Q: The target is a thioesterase from Bacteroidota: MNQNTSALIKSLKHPFKSRMFLIFNLPNAFFSGVRIRDVTENSCLVKNPFRSTYFACLSMAAEMSTGALCLVHLYKRNPPVSMLVVKVESEYFKKAIGRTTFTCEDGVLIRDTIERAISTGEAQTVKAKSVGKNSDGAVVAEFLVTWSFKVKSGPDSYRESKLKNGAL

The starting minibinder is: GEYLSIRIDGNRAEIVYELLDEDGEIVYRNTIEITVKPSDDDDERYTVRENPFPRDGRSNPAARLALLLIADNVIEELFRRVRS

The two are predicted to dock like this:
């Protein structure tokens, strides 16, 4: 495991440090109320503490579970790599009741995709899956979040990274 | 200027948001496609496809959040129409 990846994972597991990270780095995610409950190199579990059944709340939790895994593999990486959501596809099977959890287990796939972006110098994409469950454990939704990664290089890469930063 | 369109057709809806600059060029666009699936029980089956592609590389997280909240209302309206 990369040293920066390990350091960020430790910070995201801390209840106070994770909230501080979100408010300064991803303020929309902070105000949505989603909480990272567990994160490893391969998996992320996000809990939505609001008892909301609305699509917007579920979508933000699902995307965070995939985005956290992108962040742990990109954090302070050299060369720096941009990340961008290019598509979100979801299916809802039953009404969400109570608090929900969203789990992504594609962290290794995400890491390998980032490494291909570095080795090839070309943009690479991954479809990361997040599975949403009710408080009783029933599956209520599945999300496929397509992330794109590209190496930043030179002055043009600063401008290009601003152009592609459309996620949370 | 901002441009928002919502089209509802049977069990499907399309939401398109565009932000234009002074010259009429699109600087941000997001499209949300929703399909609800009729059911005999209380289960609410539906799909959502979002393409949050920023034109000119500018992100617009506030607009994206607003569109997700609008999608909530559209999903409810679609279910009202198919369950009536």

All structures and binding outcomes here are computer predictions, not measurements.

What happens with A71R in the binder?

A: It is predicted to be severely damaging. The binder's helical Ala71 rests against target Phe55, and with arginine the candidate has no reliable placement. A long, charged side chain probably cannot fit this snug spot.

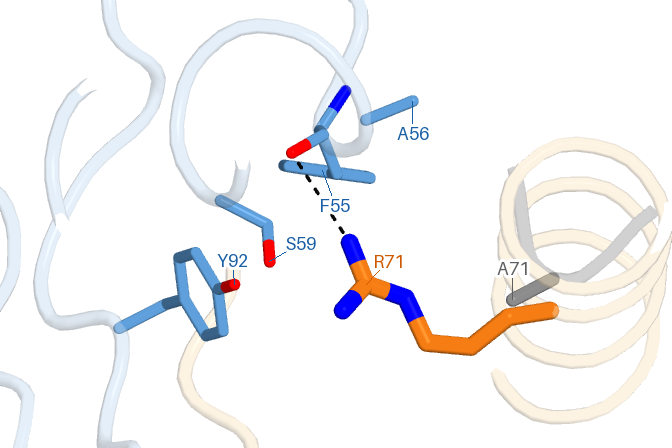
A71R near target Phe55, Ala56, Ser59 and Tyr92, with the old side chain gray, the new one orange and target residues blue. Throughout, dashed lines are the polar contacts of just the one model drawn; only those that persist from model to model count as bonds in the text.

Q: What about V48Y with D56I?

A: The candidate ranks far worse, and its position is uncertain. Binder Val48, on strand 4, touches target Phe55 and hydrogen-bonds through its backbone to target Ser90, while binder loop residue Asp56 has no stable partner. Tyrosine may crowd the strand pairing, but neither replacement is tested alone.

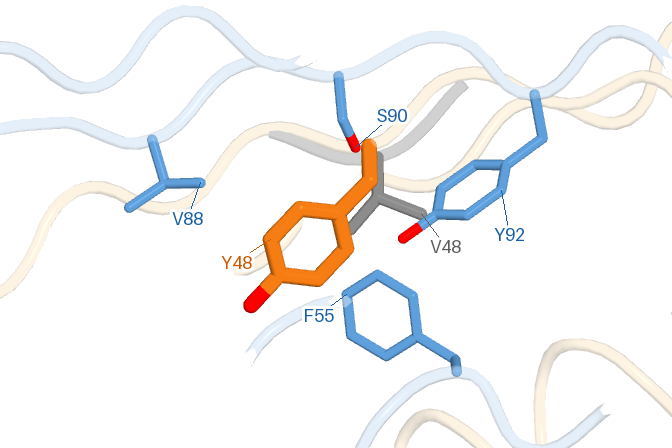
V48Y beside target Phe55, Val88, Ser90 and Tyr92.

Q: How does E44I fare?

A: It is predicted to be neutral. In a binder loop, Glu44 grazes target Tyr92 and Lys95. Isoleucine settles against Tyr92, to no evident benefit, so the starting design remains the running best.

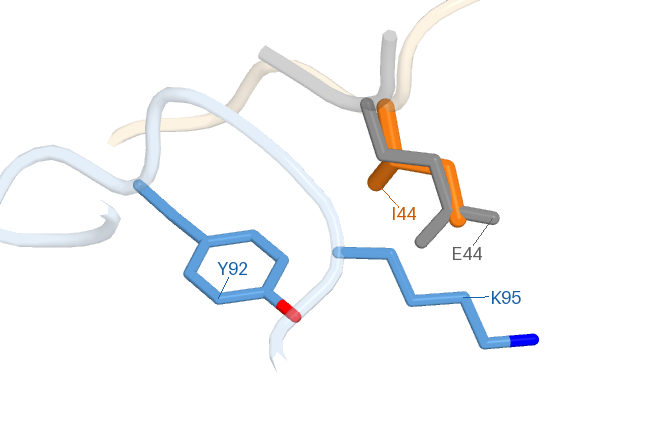
E44I with target Tyr92 and Lys95.

Q: And L69M, in the binder's helix?

A: Predicted affinity decreases. Leucine and methionine both just brush target Ala56. Binder Glu50 and Pro61 gain contacts with target Val88 and Asn28, respectively, so the contacts leave the decline unexplained.

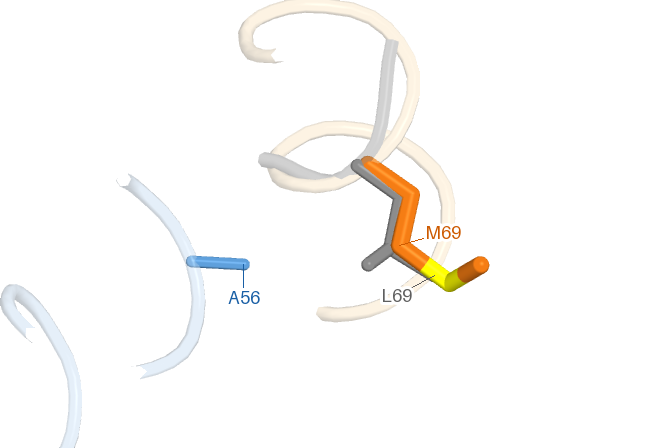
L69M near target Ala56.

Q: What does E76D do?

A: It is predicted to be deleterious. The binder's helical Glu76 just reaches target Tyr54, and the shorter aspartate loses that touch. Aspartate also suits helices less well, which may matter more.

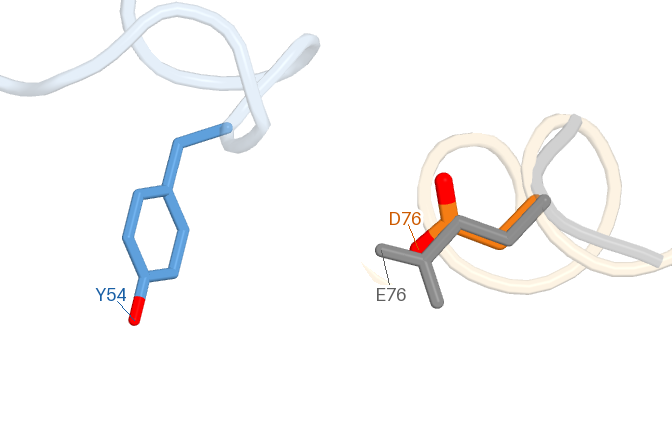
E76D near target Tyr54.

Q: What about L68I?

A: This candidate ranks worse. The binder's helical Leu68 lies against target Phe55 and Ala56. Isoleucine keeps these contacts and adds target Met60, so extra contact is no guarantee of improvement. Its branching near the backbone may fit the helix poorly.

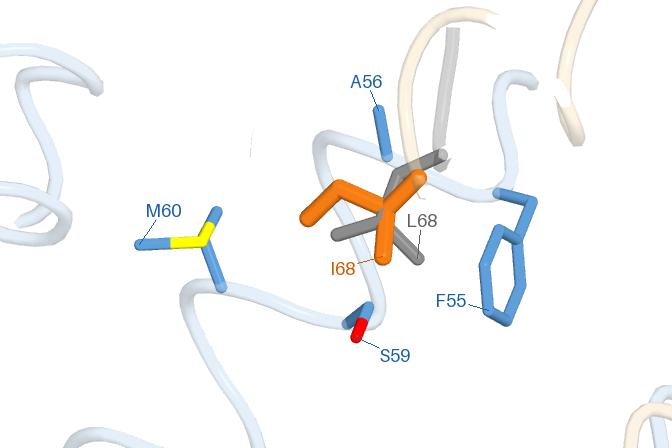
L68I among target Phe55, Ala56, Ser59 and Met60.

Q: And D56T on its own?

A: Predicted affinity falls. Neither aspartate nor threonine in this binder loop holds a steady contact with the target, so no direct interaction accounts for the result.

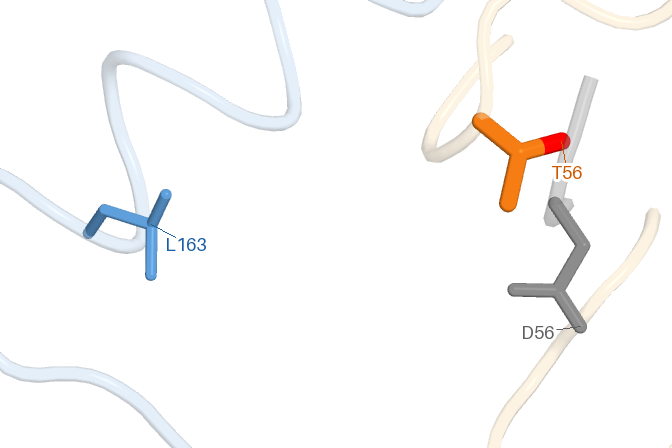
D56T with target Leu163.

Q: How does V48A fare with D72Y?

A: The pair is predicted to be strongly deleterious. Binder Ala48 retains valine's contacts with target Phe55 and Ser90. The binder's helical Asp72 hydrogen-bonds to the backbone of target Phe55 and Ala56, whereas tyrosine only leans on Tyr54 and Phe55, and the binder shifts. The lost bonds are a plausible cause, though the smaller alanine may contribute.

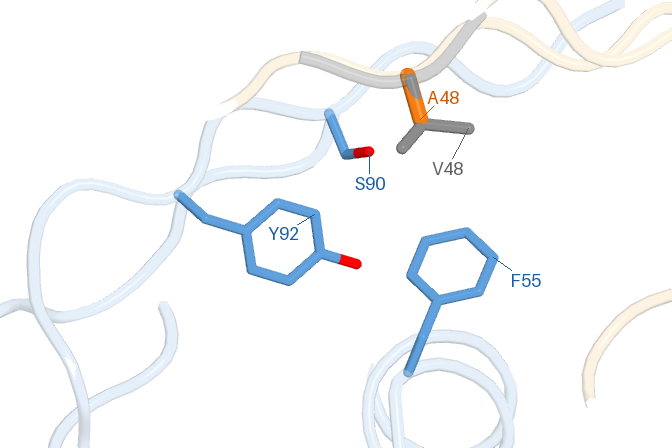
V48A beside target Phe55, Ser90 and Tyr92.

Q: What about D43E with A71E?

A: Predicted affinity drops sharply, and no dependable binding mode emerges. Originally, binder loop residue Asp43 touches target Lys94, and Ala71 meets target Phe55. Glutamate, like arginine, may be too large and polar for position 71, but D43E could share responsibility.

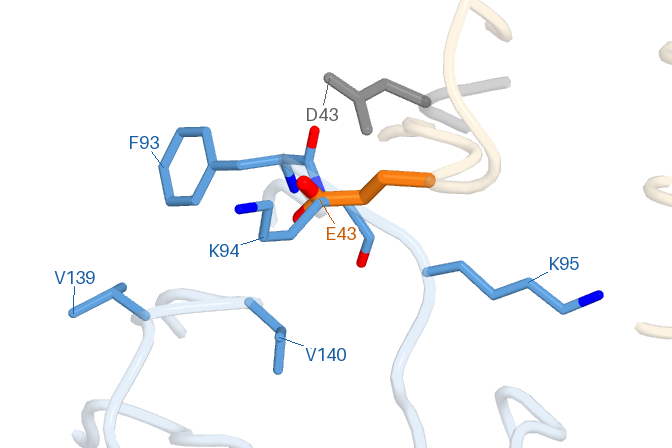
D43E, overlaid on the earlier design's pose, near target Phe93, Lys94, Lys95, Val139 and Val140.

Q: What happens with L68R?

A: It is predicted to be beneficial and becomes the running best. Binder Arg68 keeps leucine's contacts with target Phe55 and Ala56, adding a hydrogen bond to Ser59 and a salt bridge to Glu63. Its hydrocarbon stem apparently substitutes for leucine while its charged tip reaches polar partners. Elsewhere, binder Glu44 gains a hydrogen bond to target Tyr54, while Asp72 and Ile75 lose packing against Phe55.

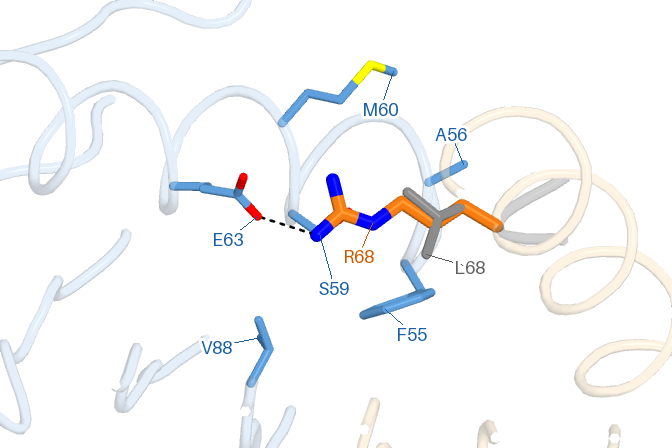
L68R among target Phe55, Ala56, Ser59, Met60, Glu63 and Val88.

Q: With Arg68 in place, what does N60Y do?

A: It is predicted to be tolerated, without gain, and is not kept. Neither asparagine nor tyrosine engages the target consistently from this binder loop.

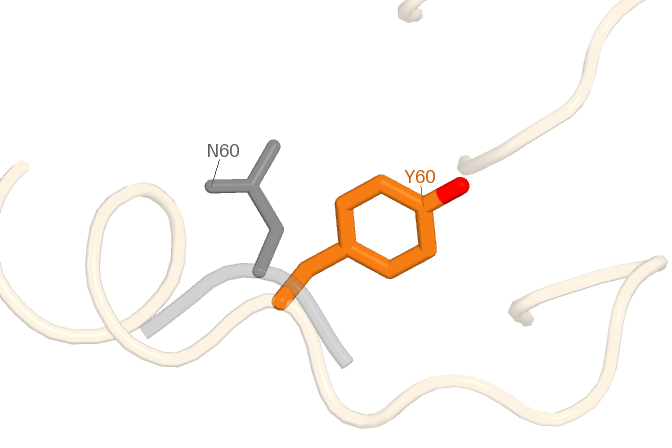
N60Y, with no target residue close enough to draw.

Q: And R64F?

A: The candidate ranks worse. The binder's helical Arg64 forms a salt bridge with target Glu63 and contacts Val85. Phenylalanine merely skims target Met60 and Glu63, suggesting that this site prefers a long, positive side chain.

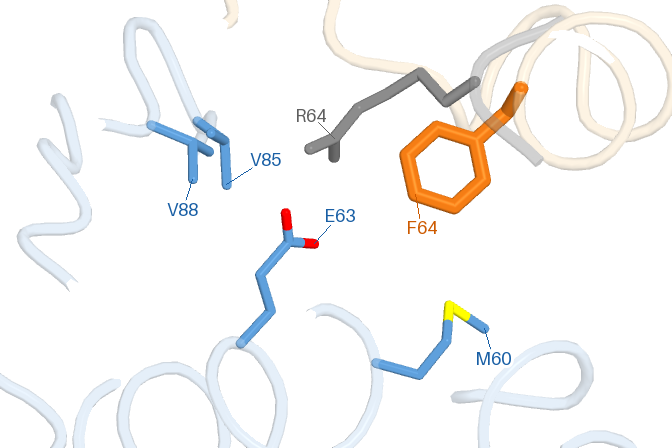
R64F near target Met60, Glu63, Val85 and Val88.

Q: What about N51D with P52I, on the binder's strand 4?

A: Predicted affinity increases, and both replacements join the running best. Binder Asp51 forms a salt bridge with target Lys87, which asparagine hardly reached. Ile52 preserves proline's packing against target Val85 and Val86 and adds a backbone hydrogen bond to Val86, plausibly using the amide hydrogen that proline lacks. Binder Glu50 also sheds its contact with target Phe55 and its proximity to the similarly charged Glu63. The two replacements' contributions cannot be separated.

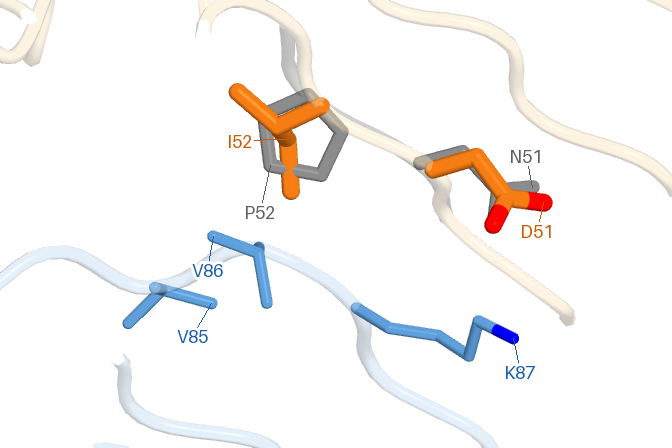
P52I and N51D beside target Val85, Val86 and Lys87.

Q: How does that design respond to R45L with D72L?

A: It ranks far worse. On the binder's strand 4, Leu45 touches target Phe93 as arginine did. Leu72, however, contacts only target Tyr54, giving up aspartate's bonds to the Phe55 and Ala56 backbone. Binder Lys37 also loses its salt bridge to target Glu91. This echoes the candidate containing D72Y, though again the replacement is not isolated.

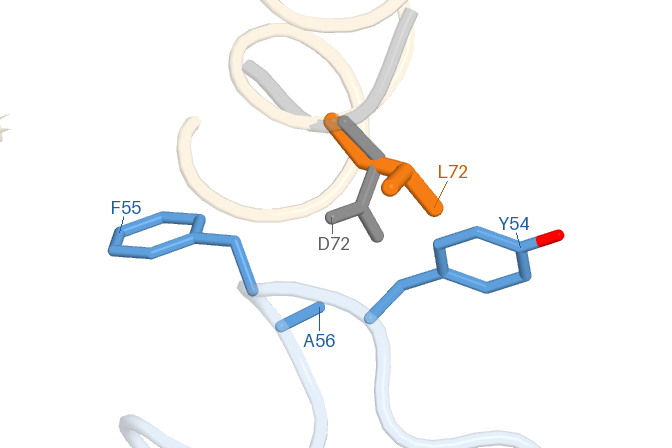
D72L near target Tyr54, Phe55 and Ala56.

Q: And R45G with R68I?

A: Together they are predicted to be damaging. Binder Gly45 loses the contact with target Phe93 and scarcely meets Tyr92. Ile68 still touches target Phe55 and Ala56 but cannot bond to Ser59 or Glu63. That fits the earlier results at position 68, although glycine may also loosen the strand.

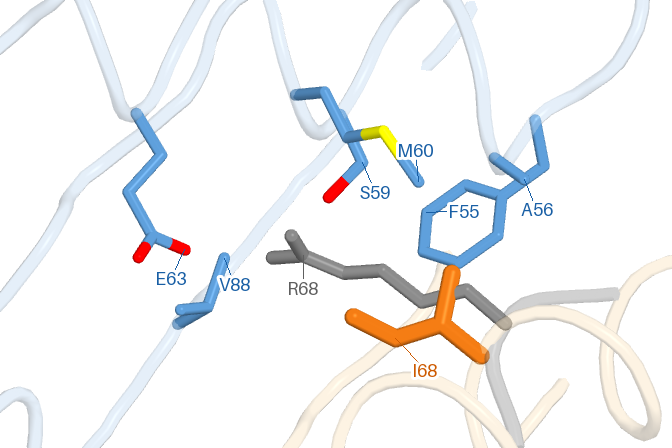
R68I among target Phe55, Ala56, Ser59, Met60, Glu63 and Val88.

Q: What does D42P do?

A: Predicted affinity is essentially unchanged, and the running best stands. Neither side chain in this binder loop has a lasting target partner. Binder Phe79 gains contact with target Tyr54, while Lys37 loses its bridge to target Glu91.

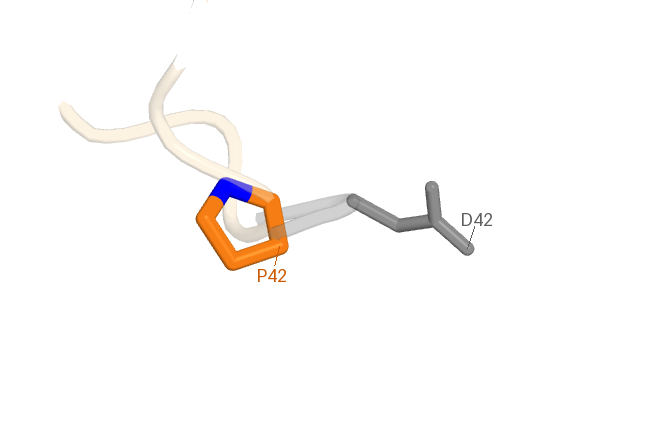
D42P, with no target residue within drawing range.

Q: What about R49E?

A: It is predicted to be highly deleterious. Binder Arg49, on strand 4, sits near the likewise positive target Lys87. Glutamate forms a salt bridge there but also approaches the negative target Glu89. Meanwhile, binder Lys37 loses its bridge to target Glu91, and Arg68 disengages from target Ser59. Fixing one charge mismatch seems to create another and disturb the wider interface.

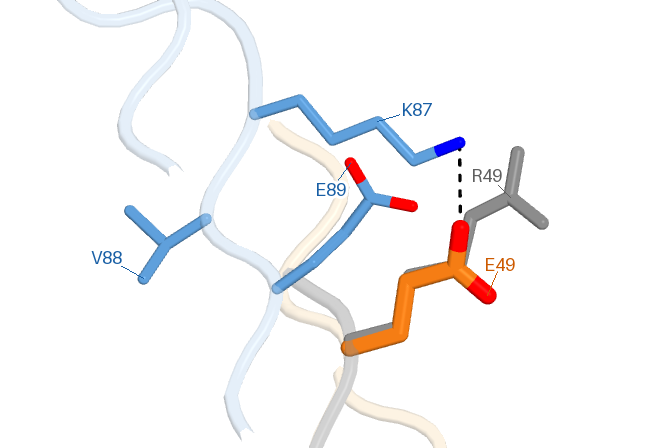
R49E beside target Lys87, Val88 and Glu89.

Q: Which design ranks best overall?

A: The one carrying L68R, N51D and P52I, which ranks far better than the start and has a confidently predicted interface: GEYLSIRIDGNRAEIVYELLDEDGEIVYRNTIEITVKPSDDDDERYTVREDIFPRDGRSNPAARLALRLIADNVIEELFRRVRS

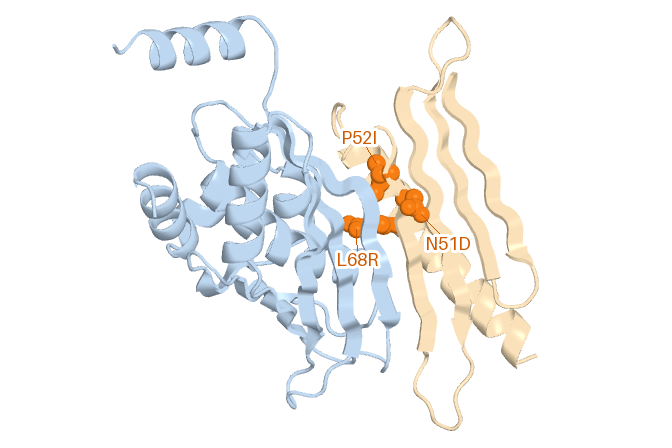
The final complex, with the target pale blue, the binder pale orange and side chains differing from the start as orange spheres.

Q: What does this target want from a binder?

A: The predictions favor a strand that pairs with the target's backbone, through binder Tyr46, Val48, Glu50 and Ile52 opposite target Tyr92, Ser90, Val88 and Val86. The best combination has a compact hydrophobic residue at 48, an acid at 51 for target Lys87, and a hydrophobic backbone donor at 52.

In the binder's helix, they favor arginines at 64 and 68 for target Glu63, a small residue at 71 against target Phe55, and aspartate at 72 to bond with the backbone of Phe55 and Ala56. Binder Leu65 and Ile75 add hydrophobic contact with target Met60 and Phe55, respectively.

The predictions argue against large, charged residues at binder position 71, isoleucine at 68, phenylalanine at 64, glutamate at 49 and, less certainly, losing Val48 or Asp72. The loop replacements at 42, 44 and 60 make little difference, but sparse contact does not make a position free to change, as 56, 69 and 76 show.